The site on this transcriptional regulator from Brevibacillus laterosporus poses a mixed chemical problem: charged side chains and exposed backbone need polar partners, while methionine and tyrosine offer surfaces for burial. The binder is a nanobody of 112 residues. All structures and changes in binding described here are computed, and none is confirmed by measurement.

Target sequence: MFVCCSYIIRTNVPELEVHMRKLSPRKLQVFKEIKTYTDEMRYSPTVRELCNLTGIKSTSTMHRHLDDLRKMGVLTWDEGRPRTLTISEGWEKYVV

Starting nanobody: EVQLVESGGGLVQAGGSLRLSCVASGIDVRLHAIAWYRQPPGNERDWVATILERNTNYADSVKGRFTVSRDNAKNTLYLQMNSLEPEDTATYYCWDFDSDIWGQGTLVTVSS

Predicted structure:
């Protein structure tokens, strides 16, 4: 068994069809911190915790990045409820 | 060459329903993050909804009224719009994130 796009699994095909756009470095950093935190802790980080983990000092800036990830289809959450950030299926092609 | 072609726009009464289509060529809609945007007259384009794999996300202003779906055999996306309001009047575009290609748009006018 292999985990798609994981460092343990070397198989990925991001260049197979068209030149695909990737996450910007800052959005990639935010996305990876969410994934790593959730994988390790088994619950989602808060926005404040993400700010600490990424070094992004402004929660408004963090919300902007989270909104962009949501508009891209890789992230969702329940407004006003903490720890509901959820990584959506299909994220792997944008992280490679 | 990637192309996106929207259709299905028109004039509809408030409270009505309309289904828009976005036919894609040059990409496989199963593999791409594809979004609907709209541009109200005289305003900027606003995000409406995105589909990626089985996941759909919606702007707060359309949640519960709009539904995105995909017909893989026709390489087509749909936007089902219910309970339309005059504020939904806009040109609706589909957009492929991967290629950064927009369709030409289809006009929806919701009369009061």
């Amino acid at each position: 068994m292999f985990v798609c796009c994981s460092y343990i699994i070397r198989t990925n095909v991001p260049e197979l069809e068209v030149h695909m756009r990737k996450l910007s470095p800052r959005k990639l950093q935010v996305f990876k911190e969410i994934k790593t935190y959730t994988d390790e802790m088994r619950y989602s980080p808060t926005v404040r915790e993400l700010c600490n983990l990424t070094g992004i000092k402004s929660t408004s800036t963090m919300h902007r990045h989270l909104d962009d990830l949501r508009k891209m289809g890789v992230l969702t959450w329940d407004e006003g409820r903490p720890r509901t950030l959820t990584i959506s299926e299909g994220w792997e092609k944008y992280v490679v | 060459e990637v192309q996106l072609v929207e259709s299905g726009g028109g004039l509809v009464q408030a409270g009505g329903s309309l289904r828009l289509s976005c036919v894609a060529s040059g990409i496989d809609v199963r593999l791409h993050a594809i979004a609907w945007y709209r541009q109200p007259p005289g305003n900027e384009r606003d995000w409406v909804a995105t589909i990626l794999e089985r996941n759909t996300n919606y702007a707060d202003s359309v949640k519960g009224r709009f539904t995105v779906s995909r017909d893989n055999a026709k390489n087509t996306l749909y936007l089902q719009m219910n309970s339309l309001e005059p504020e939904d009047t806009a040109t609706y575009y589909c957009w492929d994130f991967d290629s950064d290609i927009w369709g030409q748009g289809t006009l929806v006018t919701v009369s009061s």

Numbering is sequential along each chain rather than by an antibody scheme. Changed residues belong to the binder, and the partners they touch belong to the target.

The first mutant is Glu53→Lys + Phe97→Met. In CDR2, Glu53 lies against Gly90 and the like-charged Glu89; in CDR3, Phe97 contacts Arg21, Met72 and Tyr94. The predicted consequence for complex formation is a gain, and this becomes the current lead. The pose shifts, Lys53 keeps both neighbours, and Met97 touches only Met72. Relief of charge repulsion plausibly helps, although neither change is isolated.

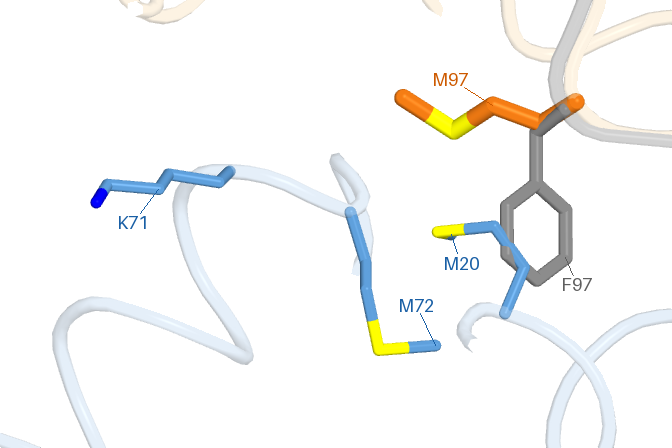
Phe97→Met near target Met20, Lys71 and Met72, with the old side chain gray, the new one orange and target residues blue. Here and below, any dashes link polar atoms that lie close in one sampled model; the text goes by what most predictions agree on, which may be fewer bonds.

Leu52→Gly + Asn55→Ser shortens two CDR2 residues, the leucine resting on Gly90 and Tyr94 and the asparagine on Ser88. What this does is sharply reduce predicted binding. No reliable pose emerges, possibly because too much contact surface is removed.

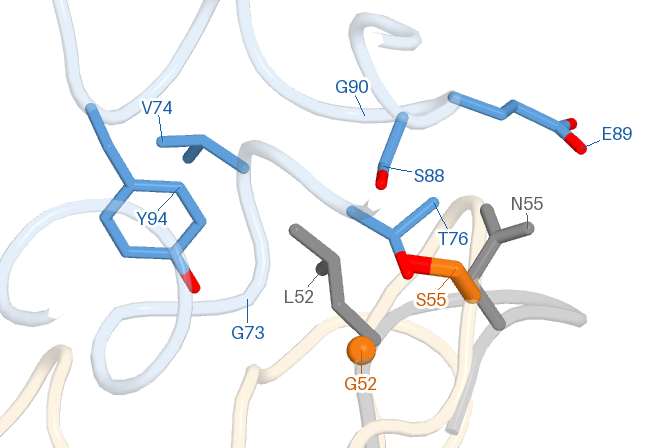
Leu52→Gly + Asn55→Ser overlaid near target Ser88, Gly90 and Tyr94.

In Thr50→Arg + Asp98→Asn + Asp100→Trp, the CDR2 threonine hydrogen-bonds to the Lys71 backbone. In CDR3, Asp98 pairs with Lys93 and bonds to Tyr94, while Asp100 touches Val18. The predicted outcome is a large loss of affinity. The complex cannot be placed confidently, and added positive charge may suit this basic surface poorly.

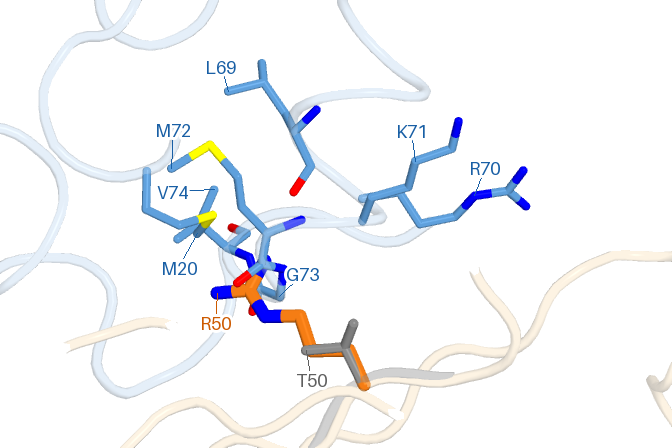
Thr50→Arg overlaid near target Arg70, Lys71 and Gly73.

Leu31→Ile + Asn57→Tyr alters a CDR1 residue whose backbone bonds to Lys93, and a CDR2 residue that bonds to Thr76 and the backbone of Arg70 and Leu75. When these changes enter the current lead, modelled binding declines steeply. The pose is uncertain; tyrosine probably cannot reproduce the bonds of a compact amide.

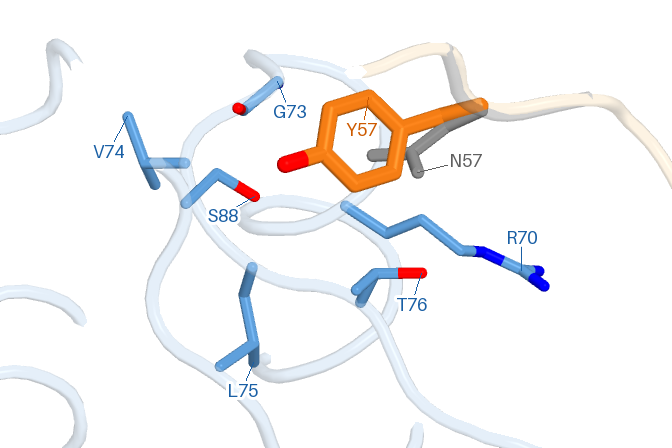
Asn57→Tyr overlaid near target Arg70, Leu75 and Thr76.

Met97→Trp replaces a residue that touches only Met72. It makes predicted binding much stronger and becomes the current lead. In a shifted pose, Trp97 contacts Arg21, Lys22, Leu23, Met72 and Tyr94, and both it and binder Asp98 form backbone hydrogen bonds to Arg21. The broad indole appears to fill space that methionine leaves open.

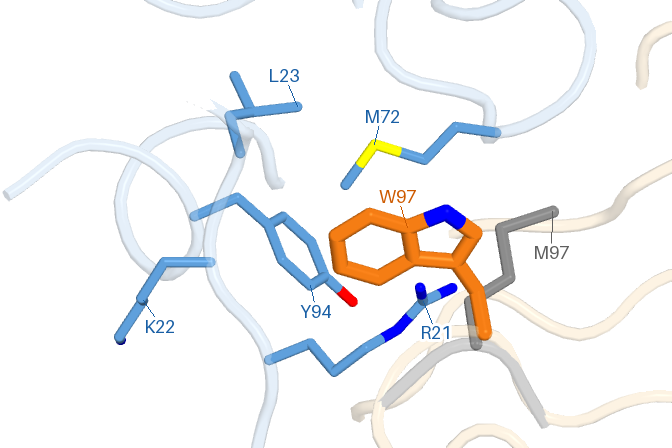
Met97→Trp among target Arg21, Lys22, Leu23, Met72 and Tyr94.

Leu31→Gln + Lys53→Ser + Asp98→Tyr affects the backbone bond to Lys93, the packing on Glu89 and Gly90, and the aspartate's links to Arg21, Lys93 and Tyr94, respectively. The computed consequence is a large loss. With no dependable pose, the cause cannot be assigned to one change.

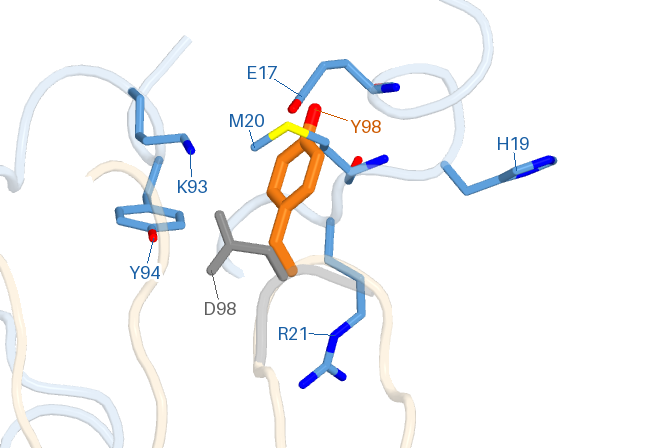
Asp98→Tyr overlaid near target Arg21, Lys93 and Tyr94.

Leu52→Glu + Lys53→Arg + Asp98→Asn changes the two CDR2 residues covering Glu89, Gly90 and Tyr94, along with the partner of Lys93. The effect is to cut predicted binding severely. No convincing complex forms, perhaps because a carboxylate lands on a packing surface while a salt bridge disappears.

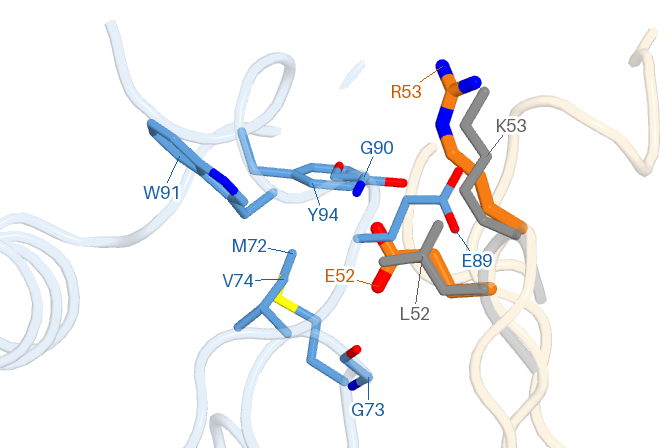
Leu52→Glu + Lys53→Arg overlaid near target Glu89, Gly90 and Tyr94.

In Gly26→Leu + Arg54→Asn + Asp98→Tyr, the CDR1 glycine only grazes Leu16, whereas Arg54 in CDR2 and Asp98 form salt bridges with Glu89 and Lys93, respectively. The expected outcome is a major loss of affinity. The pose is unresolved, and removing two ion pairs at once is a plausible cause.

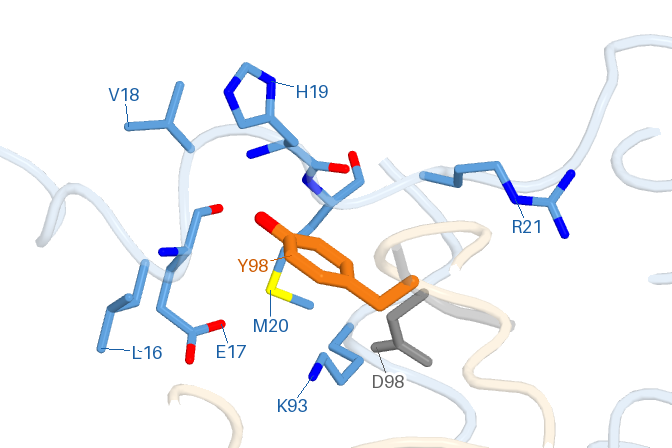
Asp98→Tyr overlaid near target Met20, Arg21 and Lys93.

Thr50→Trp + Leu52→Tyr places aromatic rings where threonine bonds to the Lys71 backbone and leucine meets Gly90 and Tyr94. When they are introduced, predicted binding falls sharply. No pose is trustworthy, suggesting that CDR2 sits too close to the target for both rings.

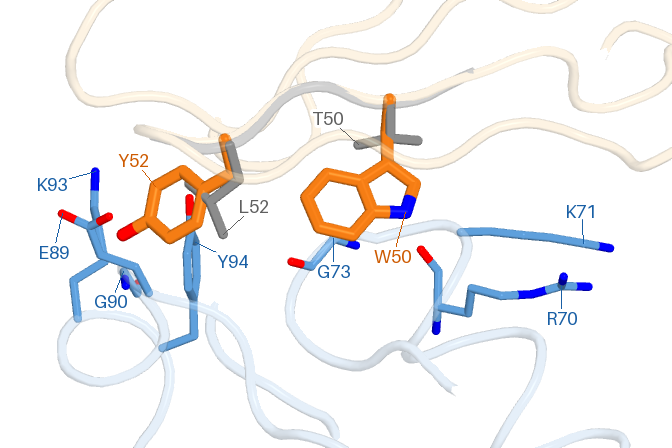
Thr50→Trp + Leu52→Tyr overlaid near target Lys71, Gly90 and Tyr94.

Asp98→Met alone replaces the carboxylate that engages Lys93 and Tyr94. It makes modelled binding much weaker, leaving no reliable pose. In this background, methionine apparently cannot compensate for the lost polar contacts.

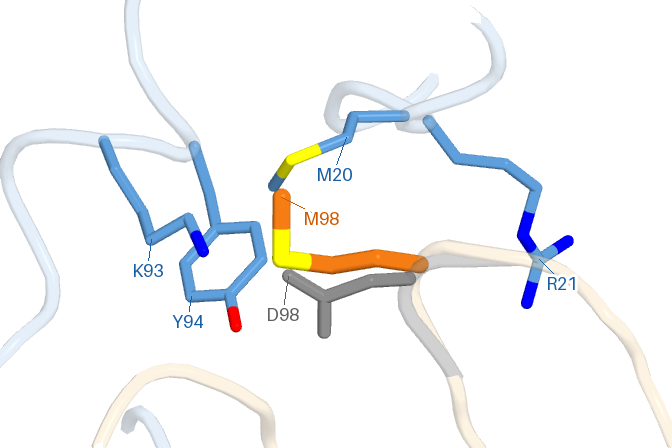
Asp98→Met overlaid near target Met20, Arg21, Lys93 and Tyr94.

Leu31→Ile alone swaps isomers at the residue whose backbone bonds to Lys93. The predicted consequence is a loss. Ile31 lacks that bond and only brushes Lys93 and Tyr94; branching close to the main chain may disturb CDR1.

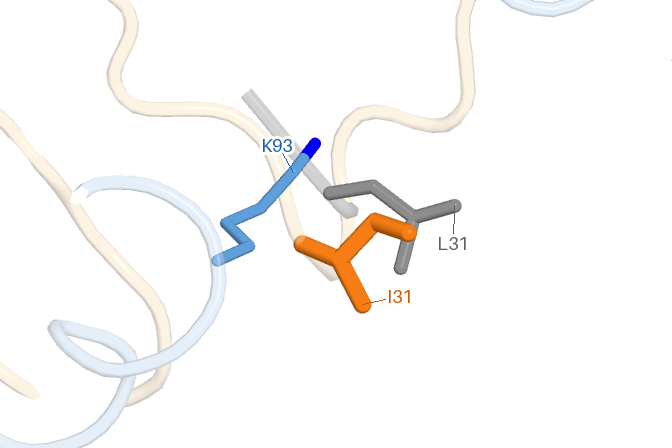
Leu31→Ile beside target Lys93.

In Gly26→Arg + Ala33→Ser + Asp98→Met, the glycine skims Leu16, the backbone of Ala33 in CDR1 bonds to Tyr94, and Asp98 engages Arg21, Lys93 and Tyr94. Together the changes boost predicted binding, and all three pass into the current lead. Ser33 keeps the backbone bond, packs against Tyr94 and adds a hydrogen bond to the Met72 backbone. Met98 lies against Met20, Lys93 and Tyr94 while retaining the backbone bond to Arg21. Arg26 has no persistent partner.

Elsewhere on the binder, His32 meets Lys93 and Asn55 gains bonds to Gly73 and Ser88. Leu31 loses its bond to Lys93, so that bond is evidently dispensable here. Because Asp98→Met alone is unfavorable, its value seems to depend on its companions, plausibly Ser33, although no mutant separates them.

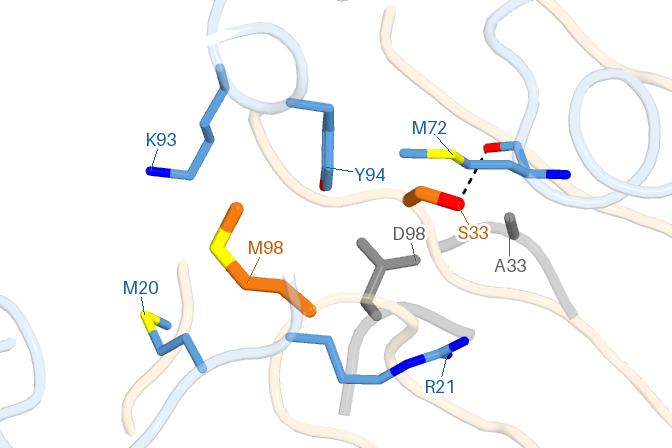
Ala33→Ser + Asp98→Met near target Met20, Arg21, Met72, Lys93 and Tyr94.

Arg30→Leu + Trp97→Tyr combines a CDR1 position lacking steady contacts with the indole spanning Arg21 to Leu23, Met72 and Tyr94. The predicted outcome is a loss of affinity. Leu30 also finds no partner, and Tyr97 no longer reaches Lys22 or Leu23, making the smaller ring the likelier cause.

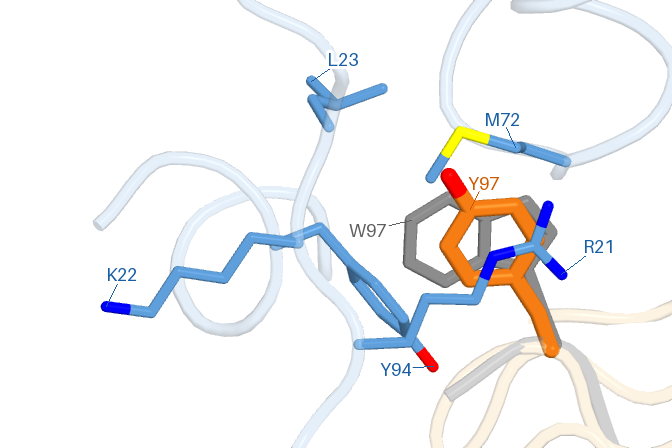
Trp97→Tyr among target Arg21, Lys22, Leu23, Met72 and Tyr94.

Ser33→Gly + Arg54→Gly + Asn57→Tyr replaces side chains that bond to the Met72 backbone, to Glu89, and to the backbone of Arg70 and Leu75, respectively. When these changes enter the current lead, computed binding drops steeply. No clear pose remains, consistent with losing three polar anchors together.

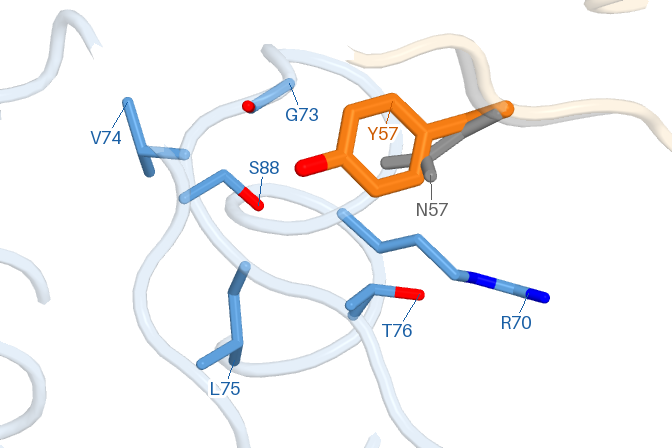
Asn57→Tyr overlaid near target Arg70, Leu75 and Thr76.

In Leu31→Phe + Leu52→Ile, the first leucine lightly touches Lys93 and Tyr94, and the second covers Gly73, Gly90 and Tyr94. The pair makes predicted binding far weaker, with no credible pose. Both positions stay hydrophobic, so shape may matter at one or both.

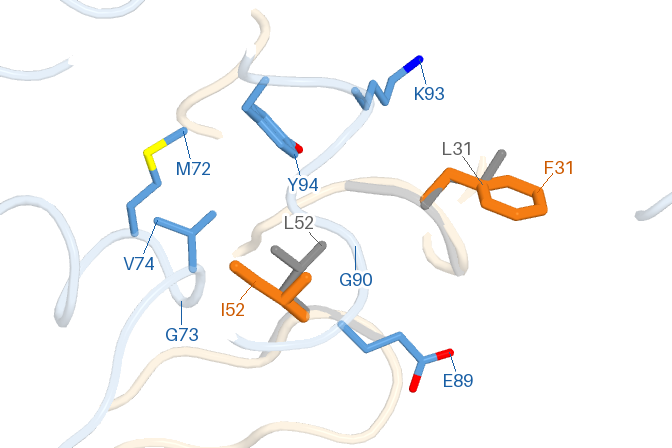
Leu31→Phe + Leu52→Ile overlaid near target Gly73, Gly90, Lys93 and Tyr94.

Lys53→Asn shortens and neutralizes the residue lying along Glu89 and Gly90. The modelled consequence is a loss. Asn53 scarcely reaches either, and binder Leu52 loses Gly90; new CDR1 bonds to Glu15 and Leu16 do not make up the difference. Lysine's length, and perhaps its charge, appear useful here.

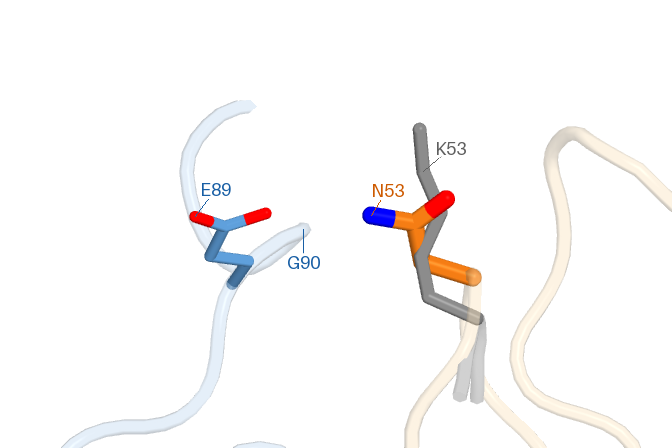
Lys53→Asn beside target Glu89 and Gly90.

In Asp28→Ser + Asn55→Ile + Asn57→Asp, the CDR1 aspartate has no lasting contact, Asn55 bonds to Ser88 and the Gly73 backbone, and Asn57 bonds to the backbone of Arg70 and Leu75. What the changes do is greatly reduce expected binding. The pose is indeterminate, possibly because neither isoleucine nor aspartate can donate the amide's hydrogen bonds.

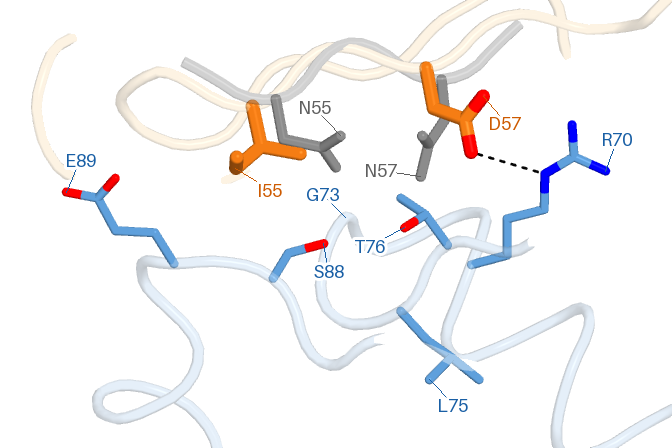
Asn55→Ile + Asn57→Asp overlaid near target Arg70, Gly73, Leu75 and Ser88.

Leu52→Tyr + Tyr58→Val + Asp100→Ser changes the leucine on Gly73, Gly90 and Tyr94, a CDR2 tyrosine grazing Arg70, and the aspartate against Arg21. The predicted outcome is a large loss of affinity. Tyr52 reaches Ser88 and Trp91 and bonds to the Gly90 backbone, while Val58 and Ser100 make only faint contacts. However, the pose shifts and binder Ser33 loses Tyr94, suggesting that the larger ring displaces existing contacts.

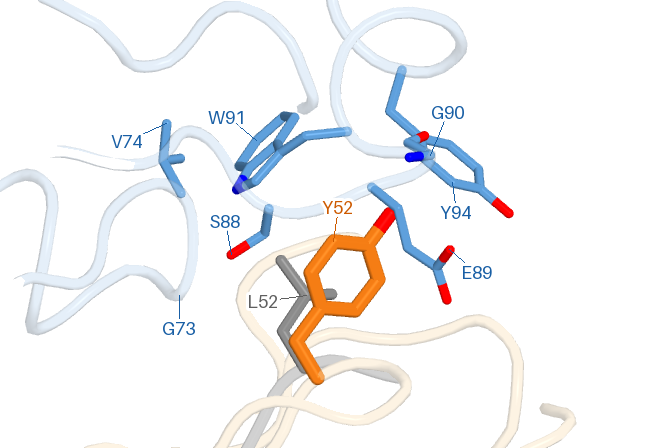
Leu52→Tyr near target Gly73, Ser88, Gly90, Trp91 and Tyr94.

The best design overall carries Gly26→Arg + Ala33→Ser + Glu53→Lys + Phe97→Trp + Asp98→Met relative to the start. It is predicted to bind far better, with a confidently modelled interface.

Final nanobody: EVQLVESGGGLVQAGGSLRLSCVASRIDVRLHSIAWYRQPPGNERDWVATILKRNTNYADSVKGRFTVSRDNAKNTLYLQMNSLEPEDTATYYCWDWMSDIWGQGTLVTVSS

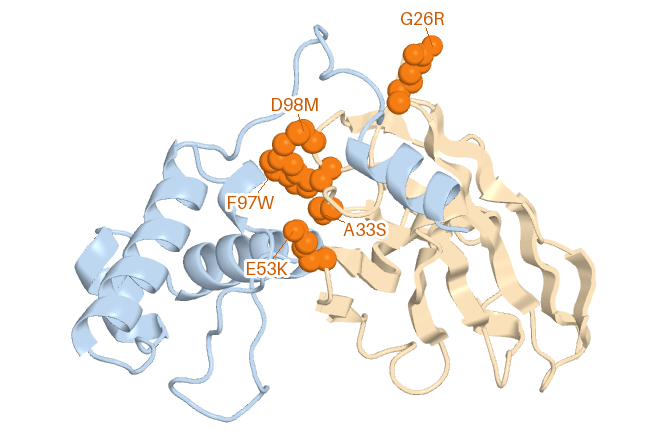
The whole final complex, with the target pale blue, the binder pale orange and the side chains that differ from the start as orange spheres.

For this target, the predictions favor a broad aromatic side chain at binder position 97, with tryptophan bridging target residues 21 to 23, Met72 and Tyr94. They also favor long, basic residues at binder positions 53 and 54 beside target Glu89. Leucine at binder position 52 covers the target's two glycines and Tyr94, while small polar side chains at 33, 50, 55 and 57 bond to exposed target backbone. Binder position 98 suits aspartate, or methionine when accompanied by the binder's Ser33 and Arg26.

The predictions disfavor smaller residues at binder position 97, asparagine at 53, isoleucine at 31 and unaccompanied methionine at 98. Bulky replacements at 50, 52 and 57 and removal of the CDR2 amides also look best avoided, although that evidence comes entirely from mutants with several changes.